The antibody covers a largely helical patch on an Smr domain-containing protein, where acidic and amide side chains lie among leucines and an exposed tyrosine. Every structure and outcome described here is computed, and no affinity has been measured.

Target sequence: MSSHILDLHGYRHHEVDLAVENFIYLNQEEMPLTIICGNSEKMLSLVRIVLDRSNAEYYDGEGYEYGQIKVHRLI

Starting antibody Fv: VH: EVQLQQSGAELVKPGASVKLSCKASGYTFTDKHMHWVKQRPGRGLEWIGRIYPKNGITKYNEKFKSKATLTVDKPSSTAYMQLSSLTSEDSAVYYCARDNRSLKSILDYWGQGTTLTVSS VL: QAVVTQESALTTSPGETVTLTCRSSTGAITTANYANWVQEKPDHLFTGLIGGTSNRLPGVPARFSGSLIGNKAALTITGAQTEDEAIYFCALLYNSLVVFGGGTKLTVL

The two are predicted to dock like this:
Amino acid sequence: MSSHILDLHGYRHHEVDLAVENFIYLNQEEMPLTIICGNSEKMLSLVRIVLDRSNAEYYDGEGYEYGQIKVHRLI
Amino acid sequence: EVQLQQSGAELVKPGASVKLSCKASGYTFTDKHMHWVKQRPGRGLEWIGRIYPKNGITKYNEKFKSKATLTVDKPSSTAYMQLSSLTSEDSAVYYCARDNRSLKSILDYWGQGTTLTVSS
Amino acid sequence: QAVVTQESALTTSPGETVTLTCRSSTGAITTANYANWVQEKPDHLFTGLIGGTSNRLPGVPARFSGSLIGNKAALTITGAQTEDEAIYFCALLYNSLVVFGGGTKLTVL
Repeated sequence: MSSHILDLHGYRHHEVDLAVENFIYLNQEEMPLTIICGNSEKMLSLVRIVLDRSNAEYYDGEGYEYGQIKVHRLI
Repeated sequence: EVQLQQSGAELVKPGASVKLSCKASGYTFTDKHMHWVKQRPGRGLEWIGRIYPKNGITKYNEKFKSKATLTVDKPSSTAYMQLSSLTSEDSAVYYCARDNRSLKSILDYWGQGTTLTVSS
Repeated sequence: QAVVTQESALTTSPGETVTLTCRSSTGAITTANYANWVQEKPDHLFTGLIGGTSNRLPGVPARFSGSLIGNKAALTITGAQTEDEAIYFCALLYNSLVVFGGGTKLTVL
């Protein structure tokens, strides 16, 4: 269960790059994964940079899931 | 049970290439990443890289990117590491080790090691 | 590049509790580093012990436990046995790359 979710609440922005890349590597067989970024556009942008660099397929959460990113696979 | 059987010791000359093997048994070969690790006396352990046998995707330590090439043969459940342009710095014991991502383990089972000696 | 540091050597006695630590030059070790612990016994016999900071691998004796203590990853052996005399390495993930600590030689007298 927790292996499908990375909650970035409490993370400093400089910690995000390492945490996200490690998470998607170690949990890729449990996709789709959820990354909880909160209401921070800065946090969302930092996560997207890592996911783009990793060639991940992902989508932003909509509506009540705003502030989440759903990672479906690595290409 | 899970076993990683590595190929035997190699004695080679500088400038040559060598291909080391790691035959897996006791699990589904394509389900786990295979890592390669270098050990020299007094130098500890160095991670070389990994390969995912399911799709052949690799990740390398930058230090080894031009030195090592990782491949797999799915039918024989065997991982390979080719080391090129050998020098005395490549003399070491080389290990394969399997991950177990459900337990967030990078290195749960290890091969017995292959000793490579590069000498003129 | 991150440098991962461990005690070079520790000595304990059978029945004692001993804790080995793993420190990163880049800052505090957290669950995001997925700390692993491996054991090397004589003649290059390597065995994984702990994955993901605290997940004991199958077949590993219950006396081995992994944790975070302050800014470090820790391997604790509760009730050390003579067979636990070995070299112990930690491994950390940095952006999906693996960095090993220098290893701790544990002597059990």

Numbering is sequential along each chain. Each mutant is made from the incumbent, the best design so far, and compared with it.

Light-chain p.Tyr34Glu is predicted to diminish binding sharply. This CDR-L1 tyrosine lies against target Asn22 and Leu26 and hydrogen-bonds to target Asn27. The mutant has no reliable pose, so its contacts are unknown, but glutamate probably cannot reproduce the tyrosine's fit.

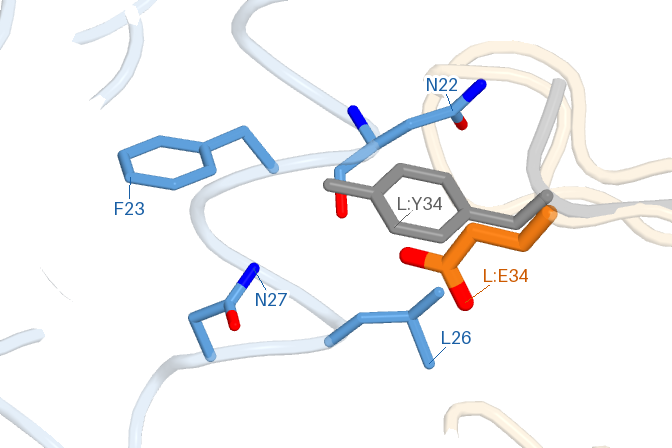
Light-chain p.Tyr34Glu is overlaid on the incumbent's pose near target Asn22, Leu26 and Asn27, with the old side chain gray, the new one orange and target residues blue. Dashes in these pictures mark polar contacts in a single prediction; the text counts only contacts that most of the models share.

Heavy-chain p.Lys59Pro + light-chain p.Ala32Gly + p.Ser96Val is predicted to destabilize the complex severely. Heavy-chain Lys59 only grazes target Glu21, whereas light-chain Ala32 and Ser96 make backbone hydrogen bonds to target Asn22. Altered backbone preferences could disturb these, but the mutant's placement is uncertain and no single substitution can be blamed.

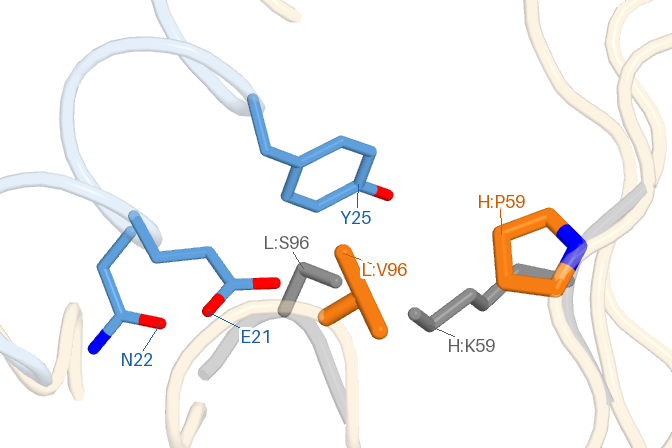
Light-chain p.Ser96Val and heavy-chain p.Lys59Pro are overlaid on the incumbent's pose near target Glu21, Asn22 and Tyr25.

With heavy-chain p.Arg101Asp + light-chain p.Tyr34Gln + p.Asn95Leu, binding is predicted to diminish greatly. Heavy-chain Arg101, in CDR-H3, forms a salt bridge with target Glu29, and light-chain Asn95, in CDR-L3, hydrogen-bonds to target Asp17 and Glu21. Neither replacement can donate such bonds, and the light-chain tyrosine goes too. No dependable pose separates these effects.

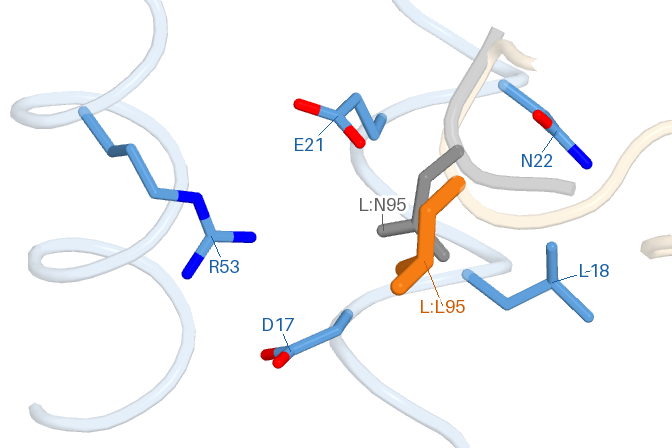
Light-chain p.Asn95Leu is shown with target Asp17, Leu18, Glu21 and Asn22.

Heavy-chain p.His35Thr + light-chain p.Asn95Asp + p.Ser96Thr is predicted to destabilize the complex substantially. Heavy-chain His35 hydrogen-bonds to target Tyr25, which light-chain Ser96 also touches. The new arrangement is unresolved, but threonine may fall short of the histidine's reach, and aspartate would face target Asp17 and Glu21 with a like charge.

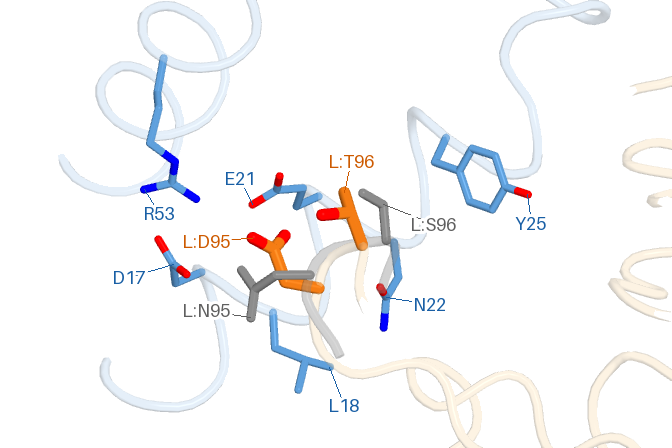
Light-chain p.Asn95Asp + p.Ser96Thr is overlaid on the incumbent's pose near target Asp17, Glu21, Asn22 and Tyr25.

Heavy-chain p.Tyr52Arg + light-chain p.Asn95Tyr + p.Ser96Tyr is predicted to diminish binding. Heavy-chain Tyr52, in CDR-H2, only brushes target Glu29, while the small light-chain residues sit close to target Asn22. Aromatic rings may fit poorly there, although the mutant cannot be placed with confidence.

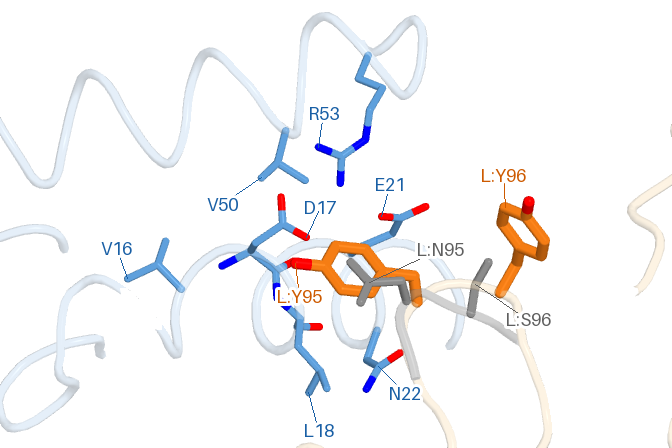
Light-chain p.Asn95Tyr + p.Ser96Tyr is overlaid on the incumbent's pose near target Asp17, Leu18, Glu21 and Asn22.

Heavy-chain p.Ser102Lys leaves predicted binding essentially unchanged. The CDR-H3 serine has no consistent target contact, and lysine just reaches target Glu29 without forming a salt bridge. Bringing opposite charges near each other appears insufficient here, and serine is kept.

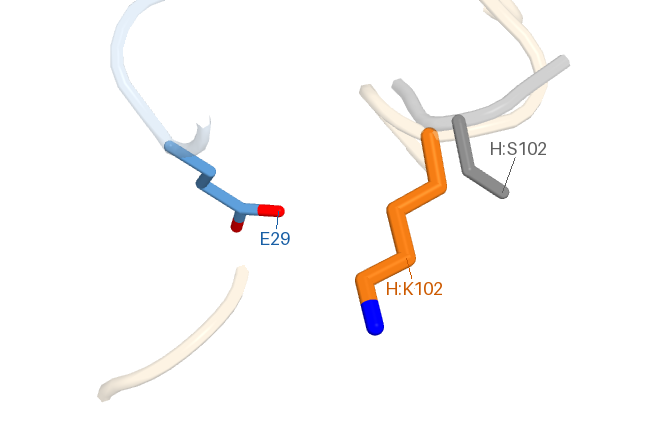
Heavy-chain p.Ser102Lys is shown with target Glu29.

On its own, light-chain p.Ala32Gly is predicted to destabilize the complex. The CDR-L1 alanine rests on target Ala19 while its backbone bonds to target Asn22. Glycine removes the methyl group and may loosen the loop, an inference that the uncertain pose cannot confirm.

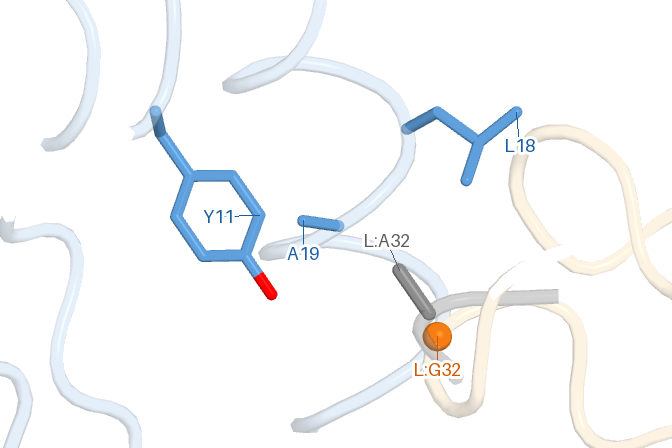
Light-chain p.Ala32Gly is shown with target Tyr11, Leu18 and Ala19.

Heavy-chain p.Arg50Ser + light-chain p.Tyr34Lys + p.Leu93Arg is predicted to diminish binding drastically. Heavy-chain Arg50 and light-chain Leu93 both lie against target Tyr25, and both light-chain residues cover target Leu26. No credible pose emerges; lost packing and new charges beside a nonpolar side chain could each contribute.

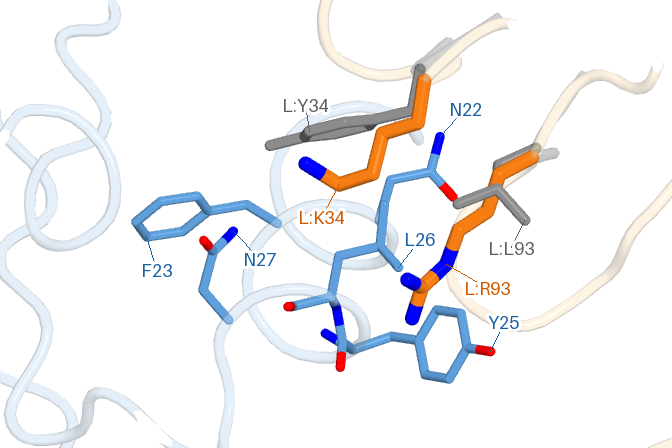
Light-chain p.Tyr34Lys + p.Leu93Arg is overlaid on the incumbent's pose near target Asn22, Tyr25, Leu26 and Asn27.

For light-chain p.Tyr94Ile, the complex is predicted to be strongly destabilized. This CDR-L3 tyrosine leans on target Leu18, and the mutant lacks a trustworthy pose. Isoleucine is also hydrophobic, so the ring's shape or its support of the loop may be what matters.

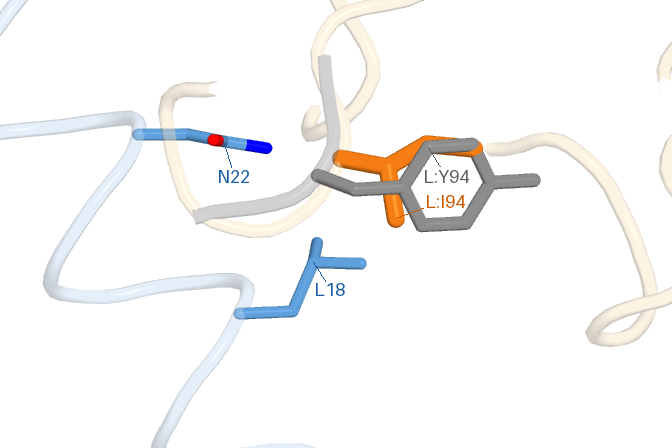
Light-chain p.Tyr94Ile is shown with target Leu18 and Asn22.

Light-chain p.Tyr34Phe is predicted to diminish binding steeply. Phenylalanine retains the ring that meets target Asn22 and Leu26 but lacks the hydroxyl that can bond to target Asn27. Although the pose is unreliable, this suggests that the incumbent needs the polar tip as well as the ring.

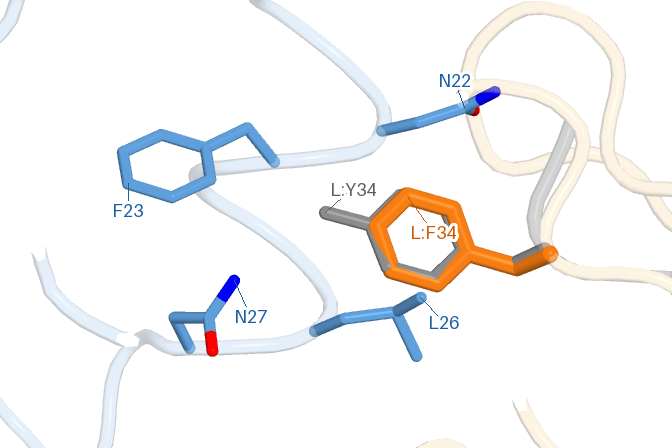
Light-chain p.Tyr34Phe is shown with target Asn22, Phe23, Leu26 and Asn27.

Light-chain p.Ser96Lys is predicted to destabilize the complex heavily. Serine fits against target Tyr25 with its backbone bonded to target Asn22. Lysine gives no settled pose despite the nearby target Glu21, perhaps because the site has little room for anything larger than serine.

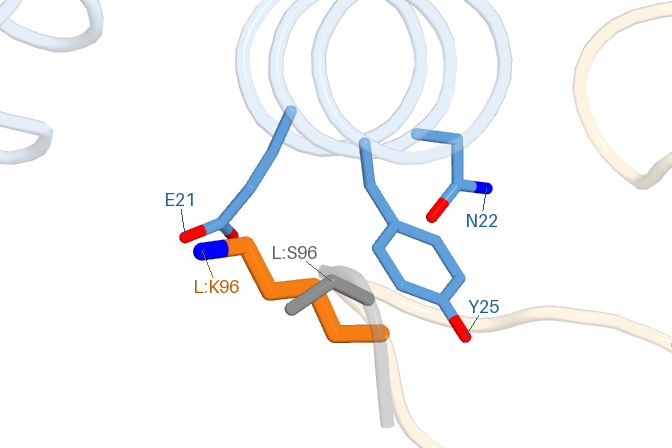
Light-chain p.Ser96Lys is shown with target Glu21, Asn22 and Tyr25.

Under heavy-chain p.Tyr52Arg + light-chain p.Tyr34Lys + p.Asn95Ser, binding is predicted to diminish markedly. Serine may be too short to link target Asp17 and Glu21 as asparagine does. However, light-chain Tyr34 is also replaced, which could suffice, and the new contacts cannot be established.

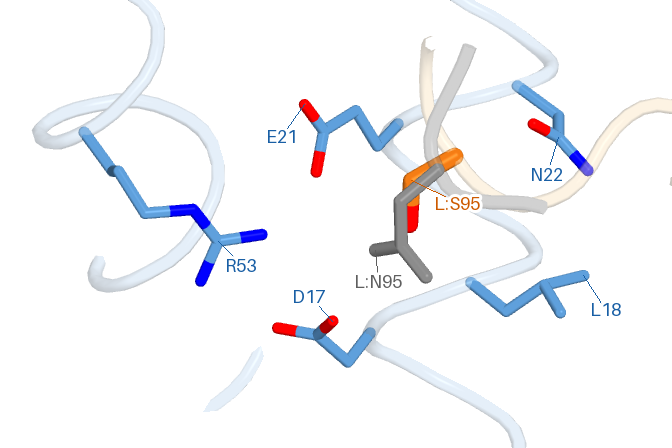
Light-chain p.Asn95Ser is overlaid on the incumbent's pose near target Asp17, Leu18, Glu21 and Asn22.

Light-chain p.Leu93Ile is predicted to boost binding, and this mutant becomes the incumbent. Isoleucine preserves the CDR-L3 backbone bond and packing with target Asn22 but gives up the leucine's contact with target Tyr25 and Leu26. Elsewhere, heavy-chain Arg101 gains a hydrogen bond to target Gln28. The local contacts do not explain the gain, which may reflect a small repositioning of the antibody.

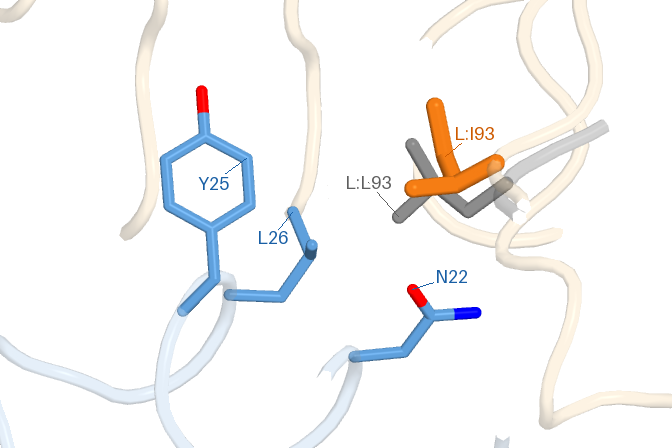
Light-chain p.Leu93Ile is shown with target Asn22, Tyr25 and Leu26.

Added to this incumbent, light-chain p.Tyr94Leu is predicted to diminish binding considerably. The tyrosine, which meets target Leu18 in the starting design, gives way to another aliphatic residue, and again no firm pose results. Hydrophobicity alone seems unable to replace it.

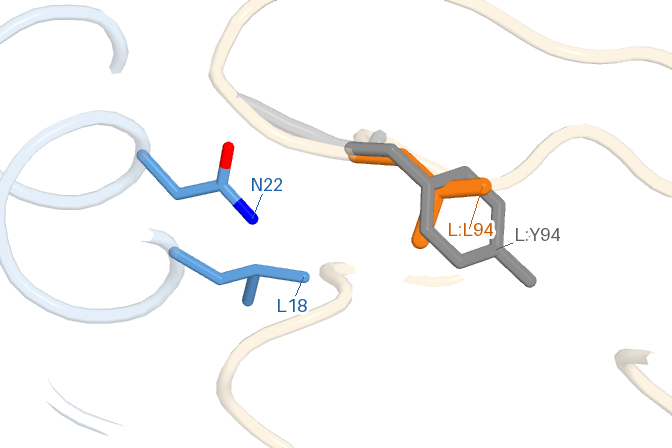
Light-chain p.Tyr94Leu is shown with target Leu18 and Asn22.

Heavy-chain p.Lys104Glu is predicted to destabilize the complex profoundly. In the incumbent, this CDR-H3 lysine lies on target Leu26, hydrogen-bonds to that residue's backbone and to target Asn27, and forms a salt bridge with target Glu30. The mutant's pose is doubtful, but charge reversal presumably forfeits these bonds with nothing to compensate in this version of the loop.

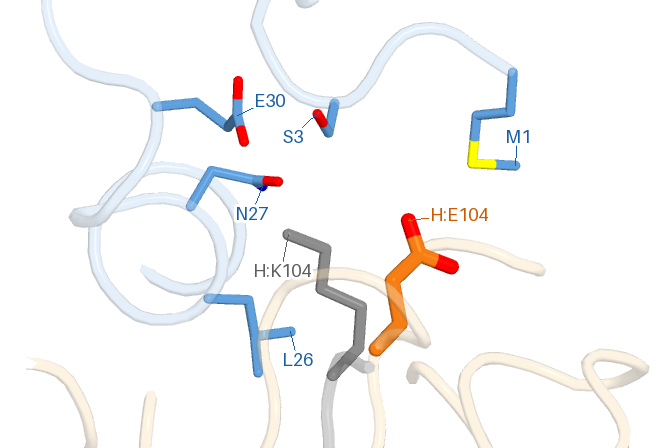
Heavy-chain p.Lys104Glu is shown with target Leu26, Asn27 and Glu30.

Heavy-chain p.Arg101Gly + p.Lys104Asp + light-chain p.Ile93Leu is predicted to boost binding greatly, and all three substitutions pass into the new incumbent. The CDR-H3 salt bridges to target Glu29 and Glu30 disappear, and heavy-chain Gly101 and Asp104 only skim target Leu26 and Asn27. Light-chain Leu93 regains target Tyr25 and Leu26, while light-chain Tyr34 loses its bond to target Asn27. In CDR-H1, heavy-chain Asp31 and Lys32 now meet target Glu29, the former despite its like charge.

Shorter CDR-H3 side chains may let the target settle nearer CDR-H1, which could explain why an acid at heavy-chain position 104 is tolerated here. Since the light-chain change merely restores the starting residue, the gain over the start belongs to the heavy-chain pair, but neither member is tested alone.

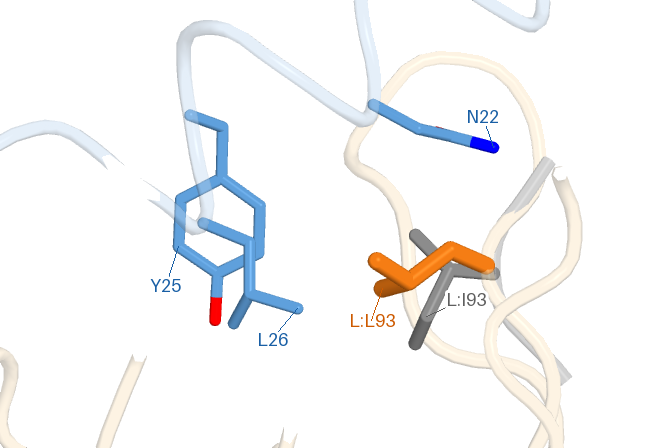
Light-chain p.Ile93Leu is shown with target Asn22, Tyr25 and Leu26.

Heavy-chain p.Asp31His + p.His33Phe + light-chain p.Tyr34Trp is predicted to diminish binding severely, and the incumbent stands. Replacing heavy-chain Asp31 removes a like charge beside target Glu29, but phenylalanine cannot keep the hydrogen bond from heavy-chain His33 to target Gln28. Tryptophan may also fit poorly over target Asn22 and Leu26. Without a secure pose, the cause remains open.

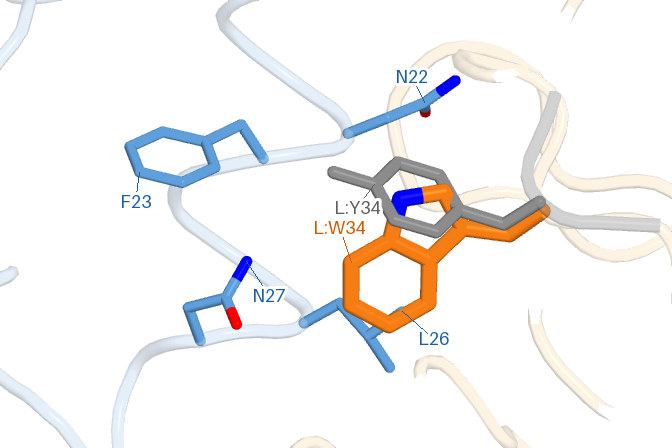
Light-chain p.Tyr34Trp is overlaid on the incumbent's pose near target Asn22, Phe23, Leu26 and Asn27.

The best design overall differs from the start only by heavy-chain p.Arg101Gly + p.Lys104Asp. It is predicted to bind far better, with a confidently modelled interface.

Final antibody Fv: VH: EVQLQQSGAELVKPGASVKLSCKASGYTFTDKHMHWVKQRPGRGLEWIGRIYPKNGITKYNEKFKSKATLTVDKPSSTAYMQLSSLTSEDSAVYYCARDNGSLDSILDYWGQGTTLTVSS VL: QAVVTQESALTTSPGETVTLTCRSSTGAITTANYANWVQEKPDHLFTGLIGGTSNRLPGVPARFSGSLIGNKAALTITGAQTEDEAIYFCALLYNSLVVFGGGTKLTVL

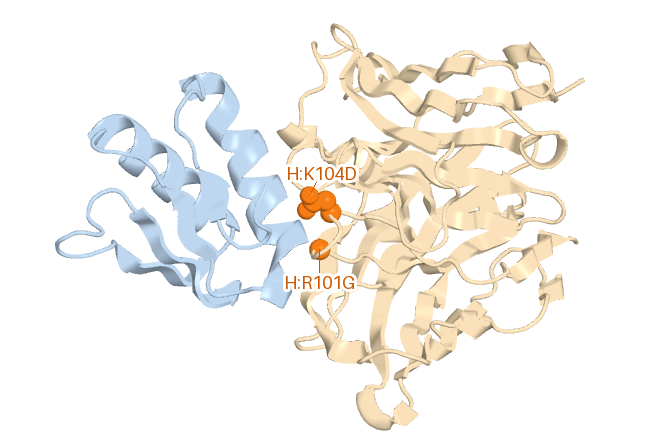
The final complex is shown with the target pale blue, the antibody pale orange and the side chains that differ from the start as orange spheres.

The predictions favor a binder built around target Asn22 and Tyr25. Target Asn22 takes backbone hydrogen bonds from light-chain Ala32, Leu93, Asn95 and Ser96. Target Tyr25 is enclosed by heavy-chain His33 and Arg50 and light-chain Leu93 and Ser96, and hydrogen-bonds to heavy-chain His35 and Asp99.

On the light chain, they favor alanine at 32, serine at 96, an aliphatic residue at 93 and, on evidence from combined substitutions only, an amide at 95 facing target Asp17 and Glu21. Tyrosine is preferred at 34 and 94, even though the final model shows neither the former's hydrogen bond nor the latter's packing. On the heavy chain, they favor Gly101 and Asp104 together, with His33 bonded to target Gln28 and Lys32 forming a salt bridge with target Glu29.

They argue against replacing either light-chain tyrosine, trimming light-chain Ala32, placing a long side chain at light-chain position 96 or introducing heavy-chain Glu104 alone. Added positive charge brings no predicted benefit in these mutants, and the fit of the loops appears to matter more than matching the target's acidity.